User: The surface I'm asking about is a patch of strands and loops on UPF0311 protein D2V17_06745, a bacterial protein, and the binder covering it is a nanobody. These are the starting sequences.

Target: MVFAGKRLLLAALAAGASAAPAVAQDAPEPGLELLYRSVVTLGPAIEVGETGRGMRRIIPITGGTFEGPAIRGEILPMGWDWQLDRADGCTEIIADYFLRTDDGVVINVVNSGALCRPGEDGTPPPVRTSPVFEAPLGKYAWLSKGGYIGTLGFDPAAAEPAVVITVYRAN
Starting nanobody: EVQLVESGGGLVQAGGSLRLSCAASGSISSVFDTGWYRQAPGKQRVVVASITSGGITDYSNSVKGRFTISRDNAKNTVYLQMNSLKPEDTAVYYCWLFLRNGKQYWGQGTQVTVSS

Computed backbone of the complex, before any changes:
């Protein structure tokens, strides 16, 4: 005598394969190592005046030198700093110029940053820049593959208008 | 090299007014920001007022509404009009230039004394 079997409905708990929760891993903390110190000589400002973006000014780059453990040479007397005075009290800096190494290799640098007014305590803000290099293939091509930070200073003994730009490589 | 010459300091009674002047001498290729700092006896030097080359001003809270900074670009001179002076304004006032290359210049200071 046949009695029909009752289907047992087991609610399958989806035993979640517990994938370990995806935890984002923090990027390594970078260090900085000296790439070079430079003295960049400047020409007189060329005032463009108020534009749709703000007060525009061009500072010619007239020469200089750079020296570091792996690279050294001169700054070519060509290029300029595109300065823009913004409404927030900062001057935007974009310097586009050329290095020539002591063995004759020409490298483009575009160095950008901002010079901002001090806060209430009167401490001058540190200037930190983001230089980008374009080097030809070969001996100095490693320059185009790195991340860099620059600082801005001056040489108090300089007789002519100049800035001191020190560049560090992130590692 | 830039030299700064302050003038206009002195002794004044509370409620009075003074006008400070700072004339820059020598060749400057650019000036980003300029203004006045002050240092009271036994205190740190602090900002009073500043004005950018584009005319953007800033004032410490203690002087807002009483002091006015202005700039005469033709004369390369910055002014501080100080009204409603209080004994707490007594200090040495320093003119300050901040160039776009990051270089700073300071004046020698001028004494302002506000008697009660």
């Amino acid at each position: 005598m046949v009695f029909a079997g009752k289907r047992l409905l087991l609610a399958a708990l989806a035993a979640g394969a517990s994938a370990a929760p995806a935890v984002a891993q923090d990027a390594p903390e970078p260090g900085l190592e000296l790439l070079y110190r430079s003295v960049v000589t400047l020409g007189p400002a060329i005032e463009v005046g108020e534009t749709g973006r703000g007060m525009r000014r061009i500072i010619p780059i007239t020469g200089g030198t750079f020296e570091g453990p792996a690279i050294r040479g001169e700054i070519l007397p060509m290029g300029w700093d595109w300065q823009l005075d913004r409404a927030d009290g900062c001057t935007e800096i974009i310097a586009d110029y050329f290095l020539r190494t002591d063995d004759g290799v020409v490298i483009n640098v575009v160095n950008s940053g901002a010079l901002c007014r001090p806060g209430e305590d009167g401490t001058p803000p540190p200037v930190r820049t983001s230089p980008v290099f374009e080097a030809p293939l070969g001996k100095y091509a490693w320059l185009s593959k790195g991340g860099y930070i620059g600082t801005l200073g001056f040489d108090p003994a300089a007789a002519e208008p100049a800035v001191v730009i020190t560049v560090y490589r992130a590692n | 090299e830039v030299q700064l010459v302050e003038s206009g300091g002195g002794l004044v009674q509370a409620g009075g007014s003074l006008r400070l002047s700072c004339a820059a001498s020598g060749s400057i290729s650019s000036v980003f920001d300029t203004g006045w700092y002050r240092q009271a006896p036994g205190k740190q030097r602090v900002v009073v007022a500043s004005i950018t080359s584009g005319g953007i001003t800033d004032y410490s809270n203690s002087v807002k509404g009483r002091f006015t900074i202005s700039r005469d670009n033709a004369k390369n001179t910055v002014y501080l009009q100080m009204n409603s002076l209080k004994p707490e304004d007594t200090a040495v006032y320093y003119c300050w230039l901040f160039l776009r290359n990051g270089k700073q210049y300071w004046g020698q200071g001028t004494q302002v004394t506000v008697s009660s």

What does the nanobody meet there?

Expert: Numbering runs sequentially along each chain. The target's Arg117 is a busy point: the binder's Phe32 and Thr52 lie against it, Asp33 forms a salt bridge with it, and Ser50 and Ile56 hydrogen-bond to it. Next to it is a greasy area, where binder Phe98 rests on target Leu115, Pro118 and Pro124. Further along, binder Arg100 pairs with target Asp85 despite having Arg57 close by, while Asn101 and Lys103 reach target Val163 and Phe154. The structures are modelled, and every effect on binding is read from how a structure prediction model scores the interface, not from an experiment.

User: Start with CDR1. What happens with p.Phe32Leu?

Expert: p.Phe32Leu is predicted to diminish binding, so the parent stays unchanged. Phe32 lies against target Thr91, Leu115, Cys116 and Arg117. With Leu32 the model finds no placement it trusts, so no replacement contacts can be described. Leucine is still nonpolar, so the likely loss is the breadth of the aromatic ring.

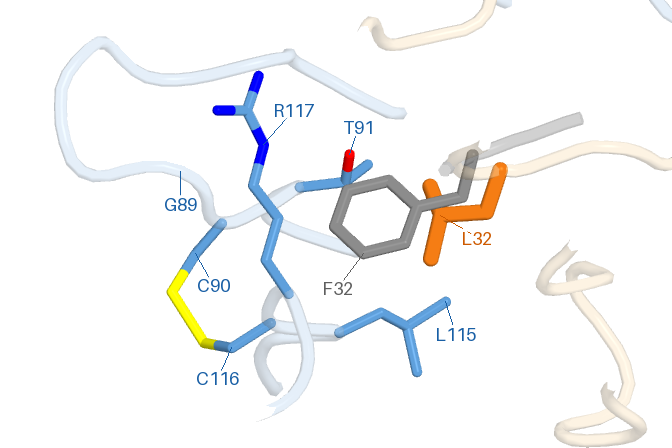
Close-up of p.Phe32Leu near target Thr91, Leu115, Cys116 and Arg117, with the old side chain gray, the new one orange and the target's residues blue. Only one of the repeated predictions is pictured each time, with dashes for its possible hydrogen bonds; the discussion ignores those that don't recur across predictions.

User: And p.Asn101Asp, in CDR3?

Expert: p.Asn101Asp is a poorer predicted binder than the parent and is not carried forward. Asn101 is uncharged and sits against target Val163. The Asp101 candidate has no reliable modelled pose. A plausible reason is that a negative charge gains nothing beside a nonpolar valine.

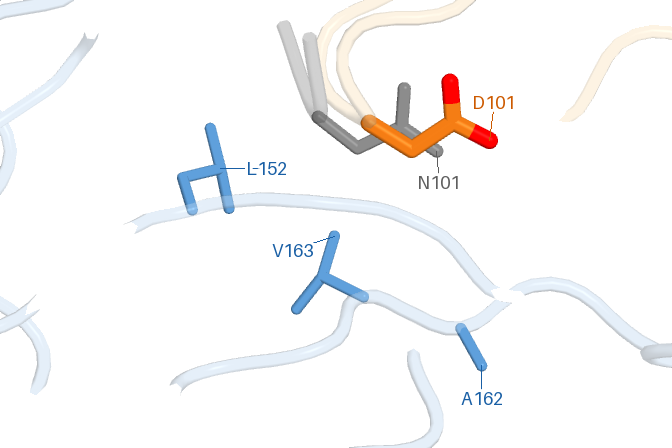
Close-up of p.Asn101Asp near target Leu152, Ala162 and Val163.

User: The next residue along is a glycine. What about p.Gly102Asp?

Expert: p.Gly102Asp is predicted to be harmful, and the parent holds. Gly102 only brushes target Leu152 and Phe154, so the mutation removes little direct contact. What it adds is a charged side chain facing nonpolar residues, which may be the problem. The model does not place this candidate with confidence either.

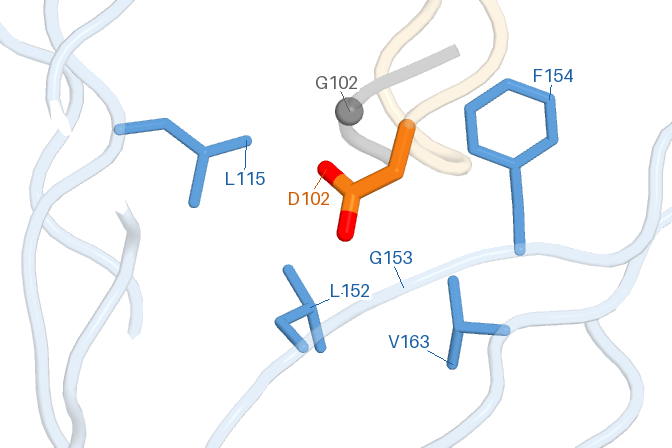
Close-up of p.Gly102Asp near target Leu115, Leu152, Phe154 and Val163.

User: What does p.Phe98Gln do, also in CDR3?

Expert: p.Phe98Gln is predicted to bind more weakly, leaving the parent as it is. Phe98 covers target Leu115, Pro118 and Pro124, all nonpolar. Glutamine is polar and has no ring, so it probably suits that surface less well. No dependable pose emerges for Gln98.

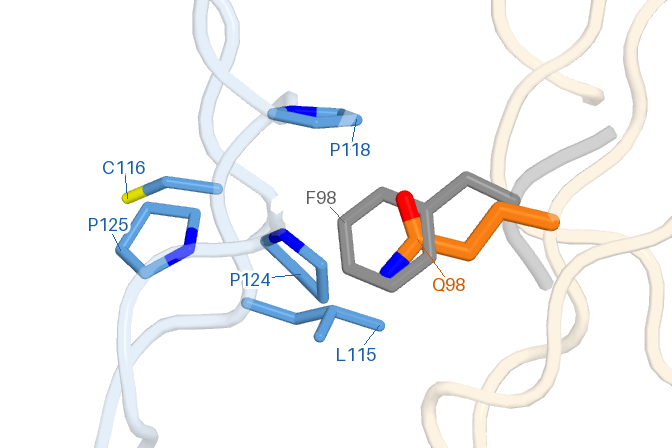
Close-up of p.Phe98Gln near target Leu115, Pro118 and Pro124.

User: Back in CDR1, how does p.Asp33Tyr fare?

Expert: p.Asp33Tyr is predicted to diminish binding, so Asp33 remains. In the parent, Asp33 touches target Arg117 and forms a salt bridge with it. Tyrosine has no negative charge to offer the arginine, which probably accounts for the loss, though the candidate's own pose is too uncertain to inspect.

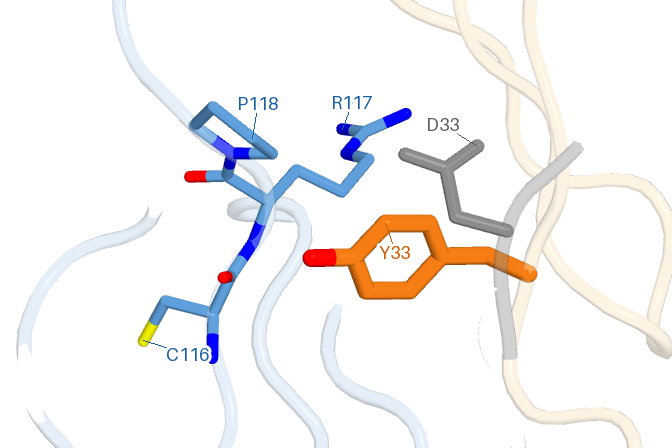
Close-up of p.Asp33Tyr near target Cys116, Arg117 and Pro118.

User: And p.Arg100Lys, which keeps the positive charge in CDR3?

Expert: p.Arg100Lys is a poorer predicted binder, and the parent keeps its arginine. Arg100 forms a salt bridge with target Asp85 and lies along Leu115 and Arg57, the last being a like charge. Lys100 gets no confident placement. Since the charge is conserved, the larger head group of arginine, with its extra hydrogen-bonding capacity, may be what matters.

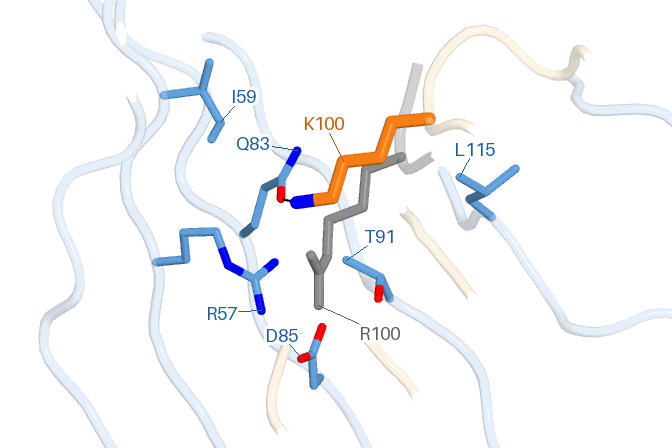
Close-up of p.Arg100Lys near target Arg57, Asp85, Thr91 and Leu115.

User: At position 33 again, what about p.Asp33Glu?

Expert: p.Asp33Glu is predicted to bind more tightly, and it becomes the new parent. Glu33 keeps the salt bridge with target Arg117, and binder Asp58 now forms one with it too. Some contacts go: Thr52 with Arg117, Arg100 with Leu115, and Asn101 with Val163. The acid is retained and is one carbon longer, which may help the negative charges gather around Arg117.

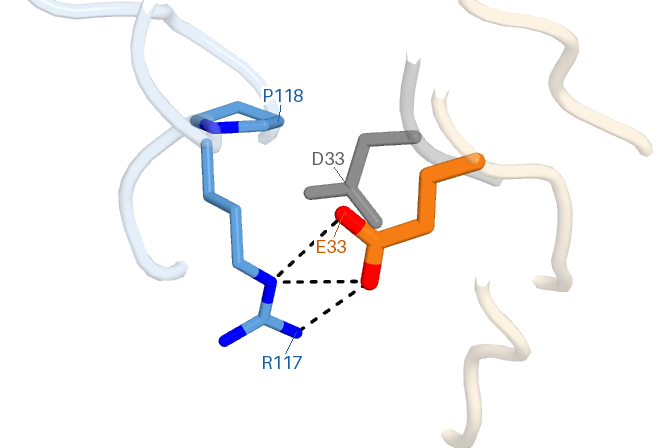
Close-up of p.Asp33Glu near target Arg117 and Pro118.

User: On that Glu33 parent, what does p.Arg100Leu do?

Expert: p.Arg100Leu is predicted to be strongly harmful, so the Glu33 parent stands. There, Arg100 has its salt bridge with target Asp85, a hydrogen bond to Thr91 and contact with Arg57. Leucine can make neither the salt bridge nor a side-chain hydrogen bond, a likely reason for the large drop. The model has no trustworthy pose for Leu100.

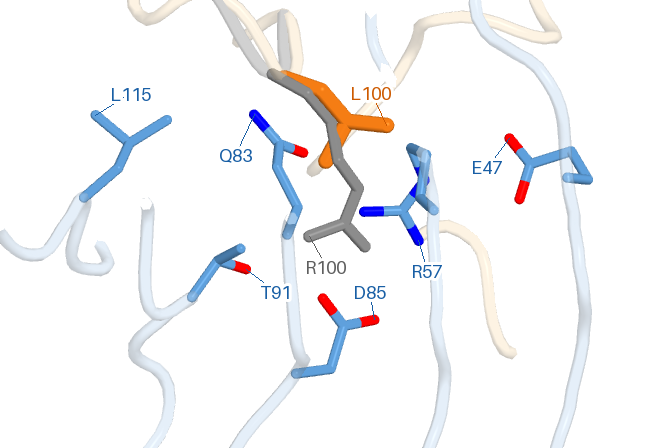
Close-up of p.Arg100Leu, laid onto the earlier design's pose, near target Glu47, Arg57, Asp85 and Thr91.

User: Does p.Asn101Asp behave differently now that the parent carries Glu33?

Expert: p.Asn101Asp is predicted to bind much more weakly than this parent, and Asn101 is retained. Here Asn101 makes only light contact with target Leu42, Leu115, Leu152, Phe154 and Val163. All five are nonpolar, so an added negative charge is again a reasonable suspect. The candidate's pose is not confident, so this remains an inference.

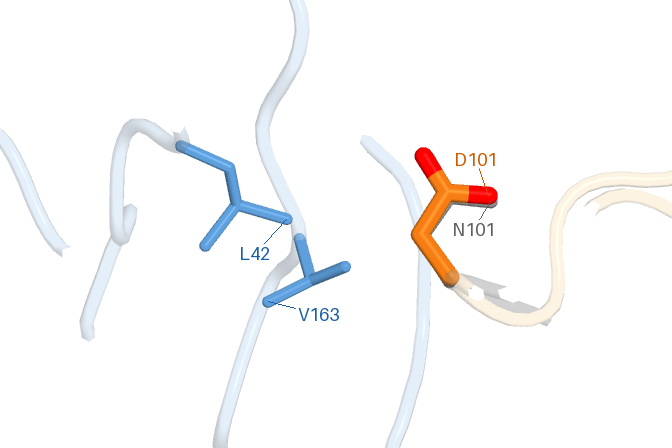
Close-up of p.Asn101Asp, laid onto the earlier design's pose, near target Leu42 and Val163.

User: What about p.Phe32Thr?

Expert: p.Phe32Thr is a far poorer predicted binder, and the parent keeps Phe32. That ring rests on target Leu115 and Arg117. Threonine is small and partly polar, so it probably cannot cover the same area. As with Leu32, the model offers no firm pose, and neither replacement supplies an aromatic ring.

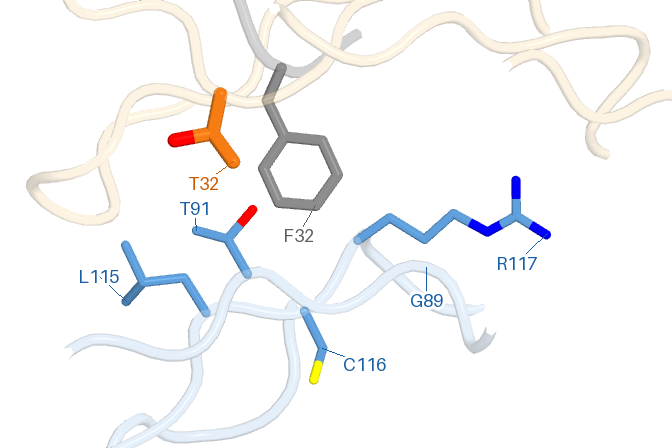
Close-up of p.Phe32Thr near target Thr91, Leu115, Cys116 and Arg117.

User: And p.Lys103Glu, toward the end of CDR3?

Expert: p.Lys103Glu is predicted to diminish binding and is not carried forward. Lys103 lies against target Phe154. Glutamate is shorter and reverses the charge, and either change could hurt; this single candidate cannot separate them. Its pose is unreliable.

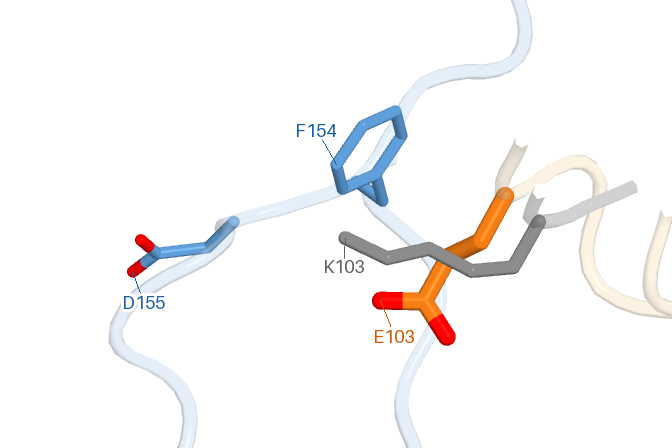
Close-up of p.Lys103Glu near target Phe154 and Asp155.

User: In CDR2, what does p.Ser50Trp do?

Expert: p.Ser50Trp is predicted to be severely harmful, so Ser50 stays. The serine is small and hydrogen-bonds to target Arg117. Tryptophan is far bulkier and probably does not fit in so small a residue's place. No confident pose is available to show where it would go.

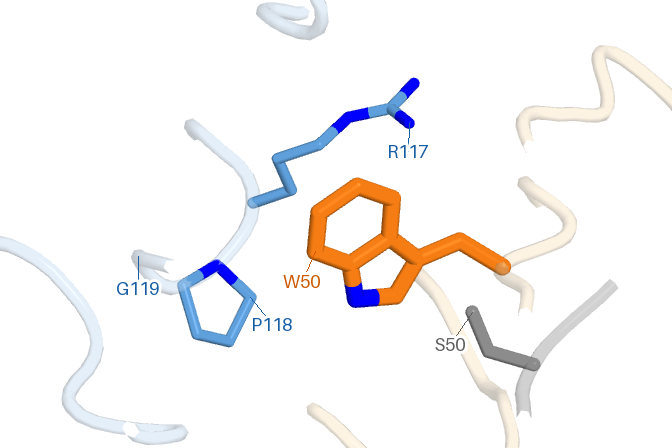
Close-up of p.Ser50Trp near target Arg117, Pro118 and Gly119.

User: Try the same kind of side chain in CDR1: p.Ser29Trp?

Expert: p.Ser29Trp is predicted to boost binding by a large margin and becomes the parent, alongside Glu33. Ser29 has no lasting contact with the target. Trp29 lies on target Leu42, Ile59 and Pro161, and its side chain hydrogen-bonds to the backbone of Gly43. A large aromatic group suits this nonpolar patch, which likely explains much of the gain. Elsewhere, Phe98 picks up Cys116 and Arg117, and the backbone of Arg100 hydrogen-bonds to Gln83. In exchange, Phe32 leaves Leu115, Asp58 loses its salt bridge with Arg117, and Arg100 its hydrogen bond to Thr91.

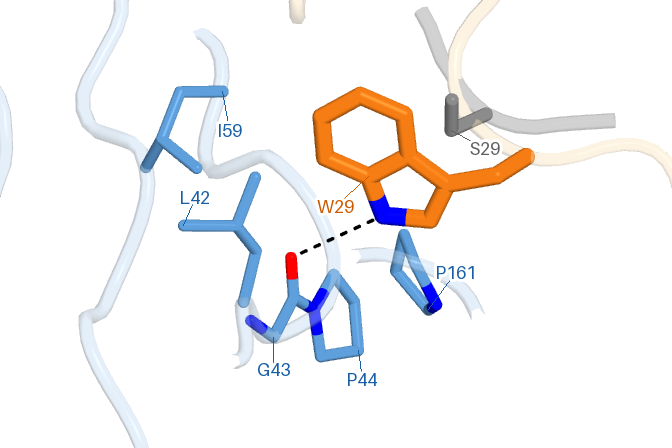
Close-up of p.Ser29Trp near target Leu42, Gly43, Ile59 and Pro161.

User: With Trp29 and Glu33 in place, what about p.Asp58Ile in CDR2?

Expert: p.Asp58Ile is predicted to be helpful, and Ile58 joins the parent. The local picture hardly moves, since both Asp58 and Ile58 only graze target Arg117. Around it, Phe32 regains Leu115 and Glu33 lies more fully against Arg117, while Phe98 lets go of Cys116 and Arg117, and the backbone hydrogen bond from Arg100 to Gln83 disappears. With gains and losses so mixed, the contacts do not clearly explain the improvement.

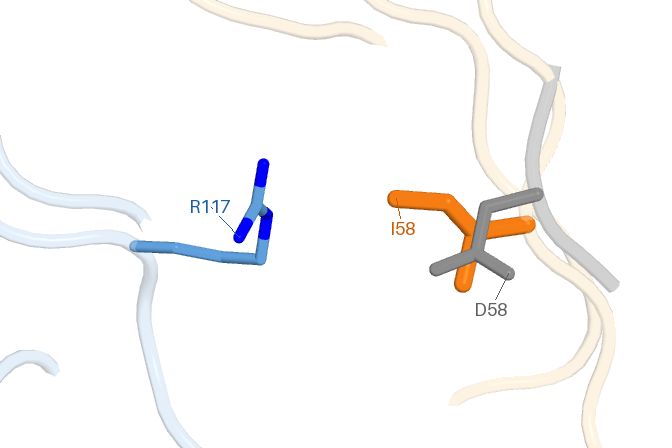
Close-up of p.Asp58Ile near target Arg117.

User: And p.Trp96Met, at the start of CDR3?

Expert: p.Trp96Met is a better predicted binder than the parent, so Met96 is carried forward. Trp96 sits against target Pro118, whereas Met96 touches it only lightly. Meanwhile Phe98 gains contact with Pro124. The smaller side chain may let Phe98 settle better, but the contacts give only modest support for that.

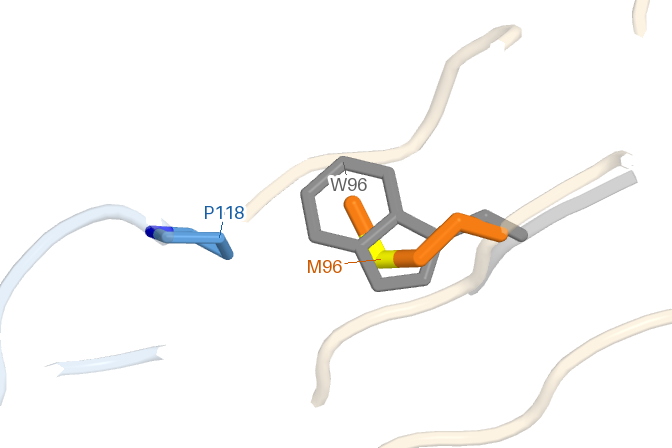
Close-up of p.Trp96Met near target Pro118.

User: What if position 29 goes back, with p.Trp29Ser?

Expert: p.Trp29Ser is predicted to bind more weakly, and the parent keeps Trp29. Ser29 gives up the contacts with target Leu42, Ile59 and Pro161 and the hydrogen bond to the Gly43 backbone, gaining no steady contact in return. Binder Tyr105 also loses its hydrogen bond to Glu160. The simplest reading is that serine is too small to cover the nonpolar patch.

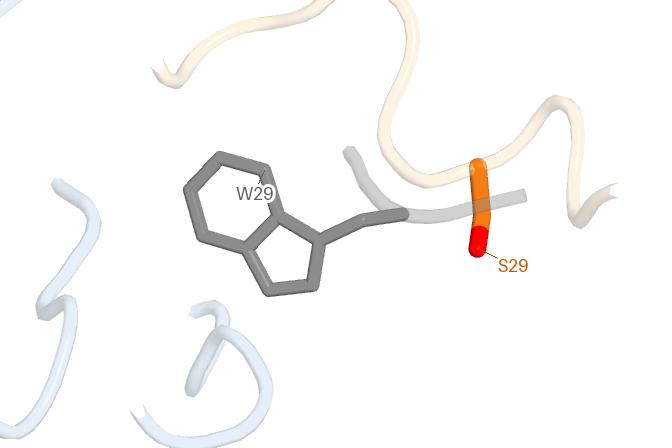
Close-up of p.Trp29Ser, with the old binder laid onto the new pose and no target residue near enough to be drawn.

User: So which design is the best overall?

Expert: It is the parent carrying p.Ser29Trp/p.Asp33Glu/p.Asp58Ile/p.Trp96Met, which is predicted to bind far more tightly than the starting nanobody, with a confidently modelled interface. Whether it binds in reality is unknown.

Final nanobody: EVQLVESGGGLVQAGGSLRLSCAASGSIWSVFETGWYRQAPGKQRVVVASITSGGITIYSNSVKGRFTISRDNAKNTVYLQMNSLKPEDTAVYYCMLFLRNGKQYWGQGTQVTVSS

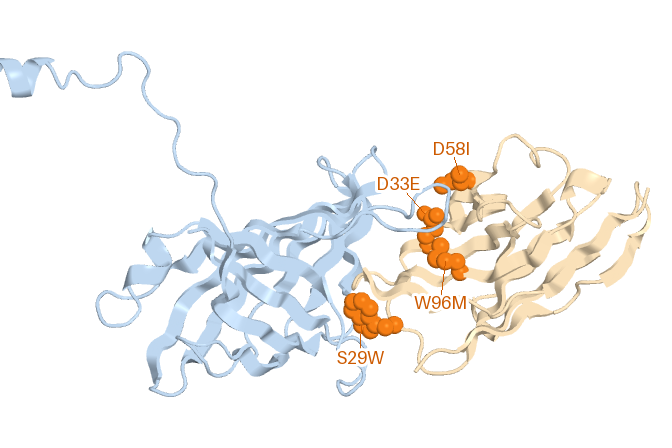
The whole final complex, with the target pale blue, the binder pale orange and the side chains changed from the start, at positions 29, 33, 58 and 96, as orange spheres.

User: What does this target want from a binder, then?

Expert: The predictions favor an acid at binder position 33 to pair with target Arg117, with glutamate ahead of aspartate and tyrosine behind both. At position 100 they favor arginine, facing target Asp85 and Thr91; lysine's charge alone does not suffice, and leucine does much worse. Aromatic side chains are favored where the target is greasy: Phe32 by Leu115, Phe98 by Leu115, Pro118 and Pro124, and Trp29 over Leu42, Ile59 and Pro161. Trp29 has the firmest support, since adding it helps and removing it hurts.

Size matters as well. Tryptophan is favored at 29 but strongly disfavored at 50, where a small serine hydrogen-bonds to Arg117. At 96, methionine is preferred to tryptophan, and at 58, isoleucine to aspartate, though the reasons for both are unclear. Near target Leu152, Phe154 and Val163, the predictions advise against new negative charge: aspartate at 101 or 102 and glutamate at 103 all look worse than the Asn, Gly and Lys they replace.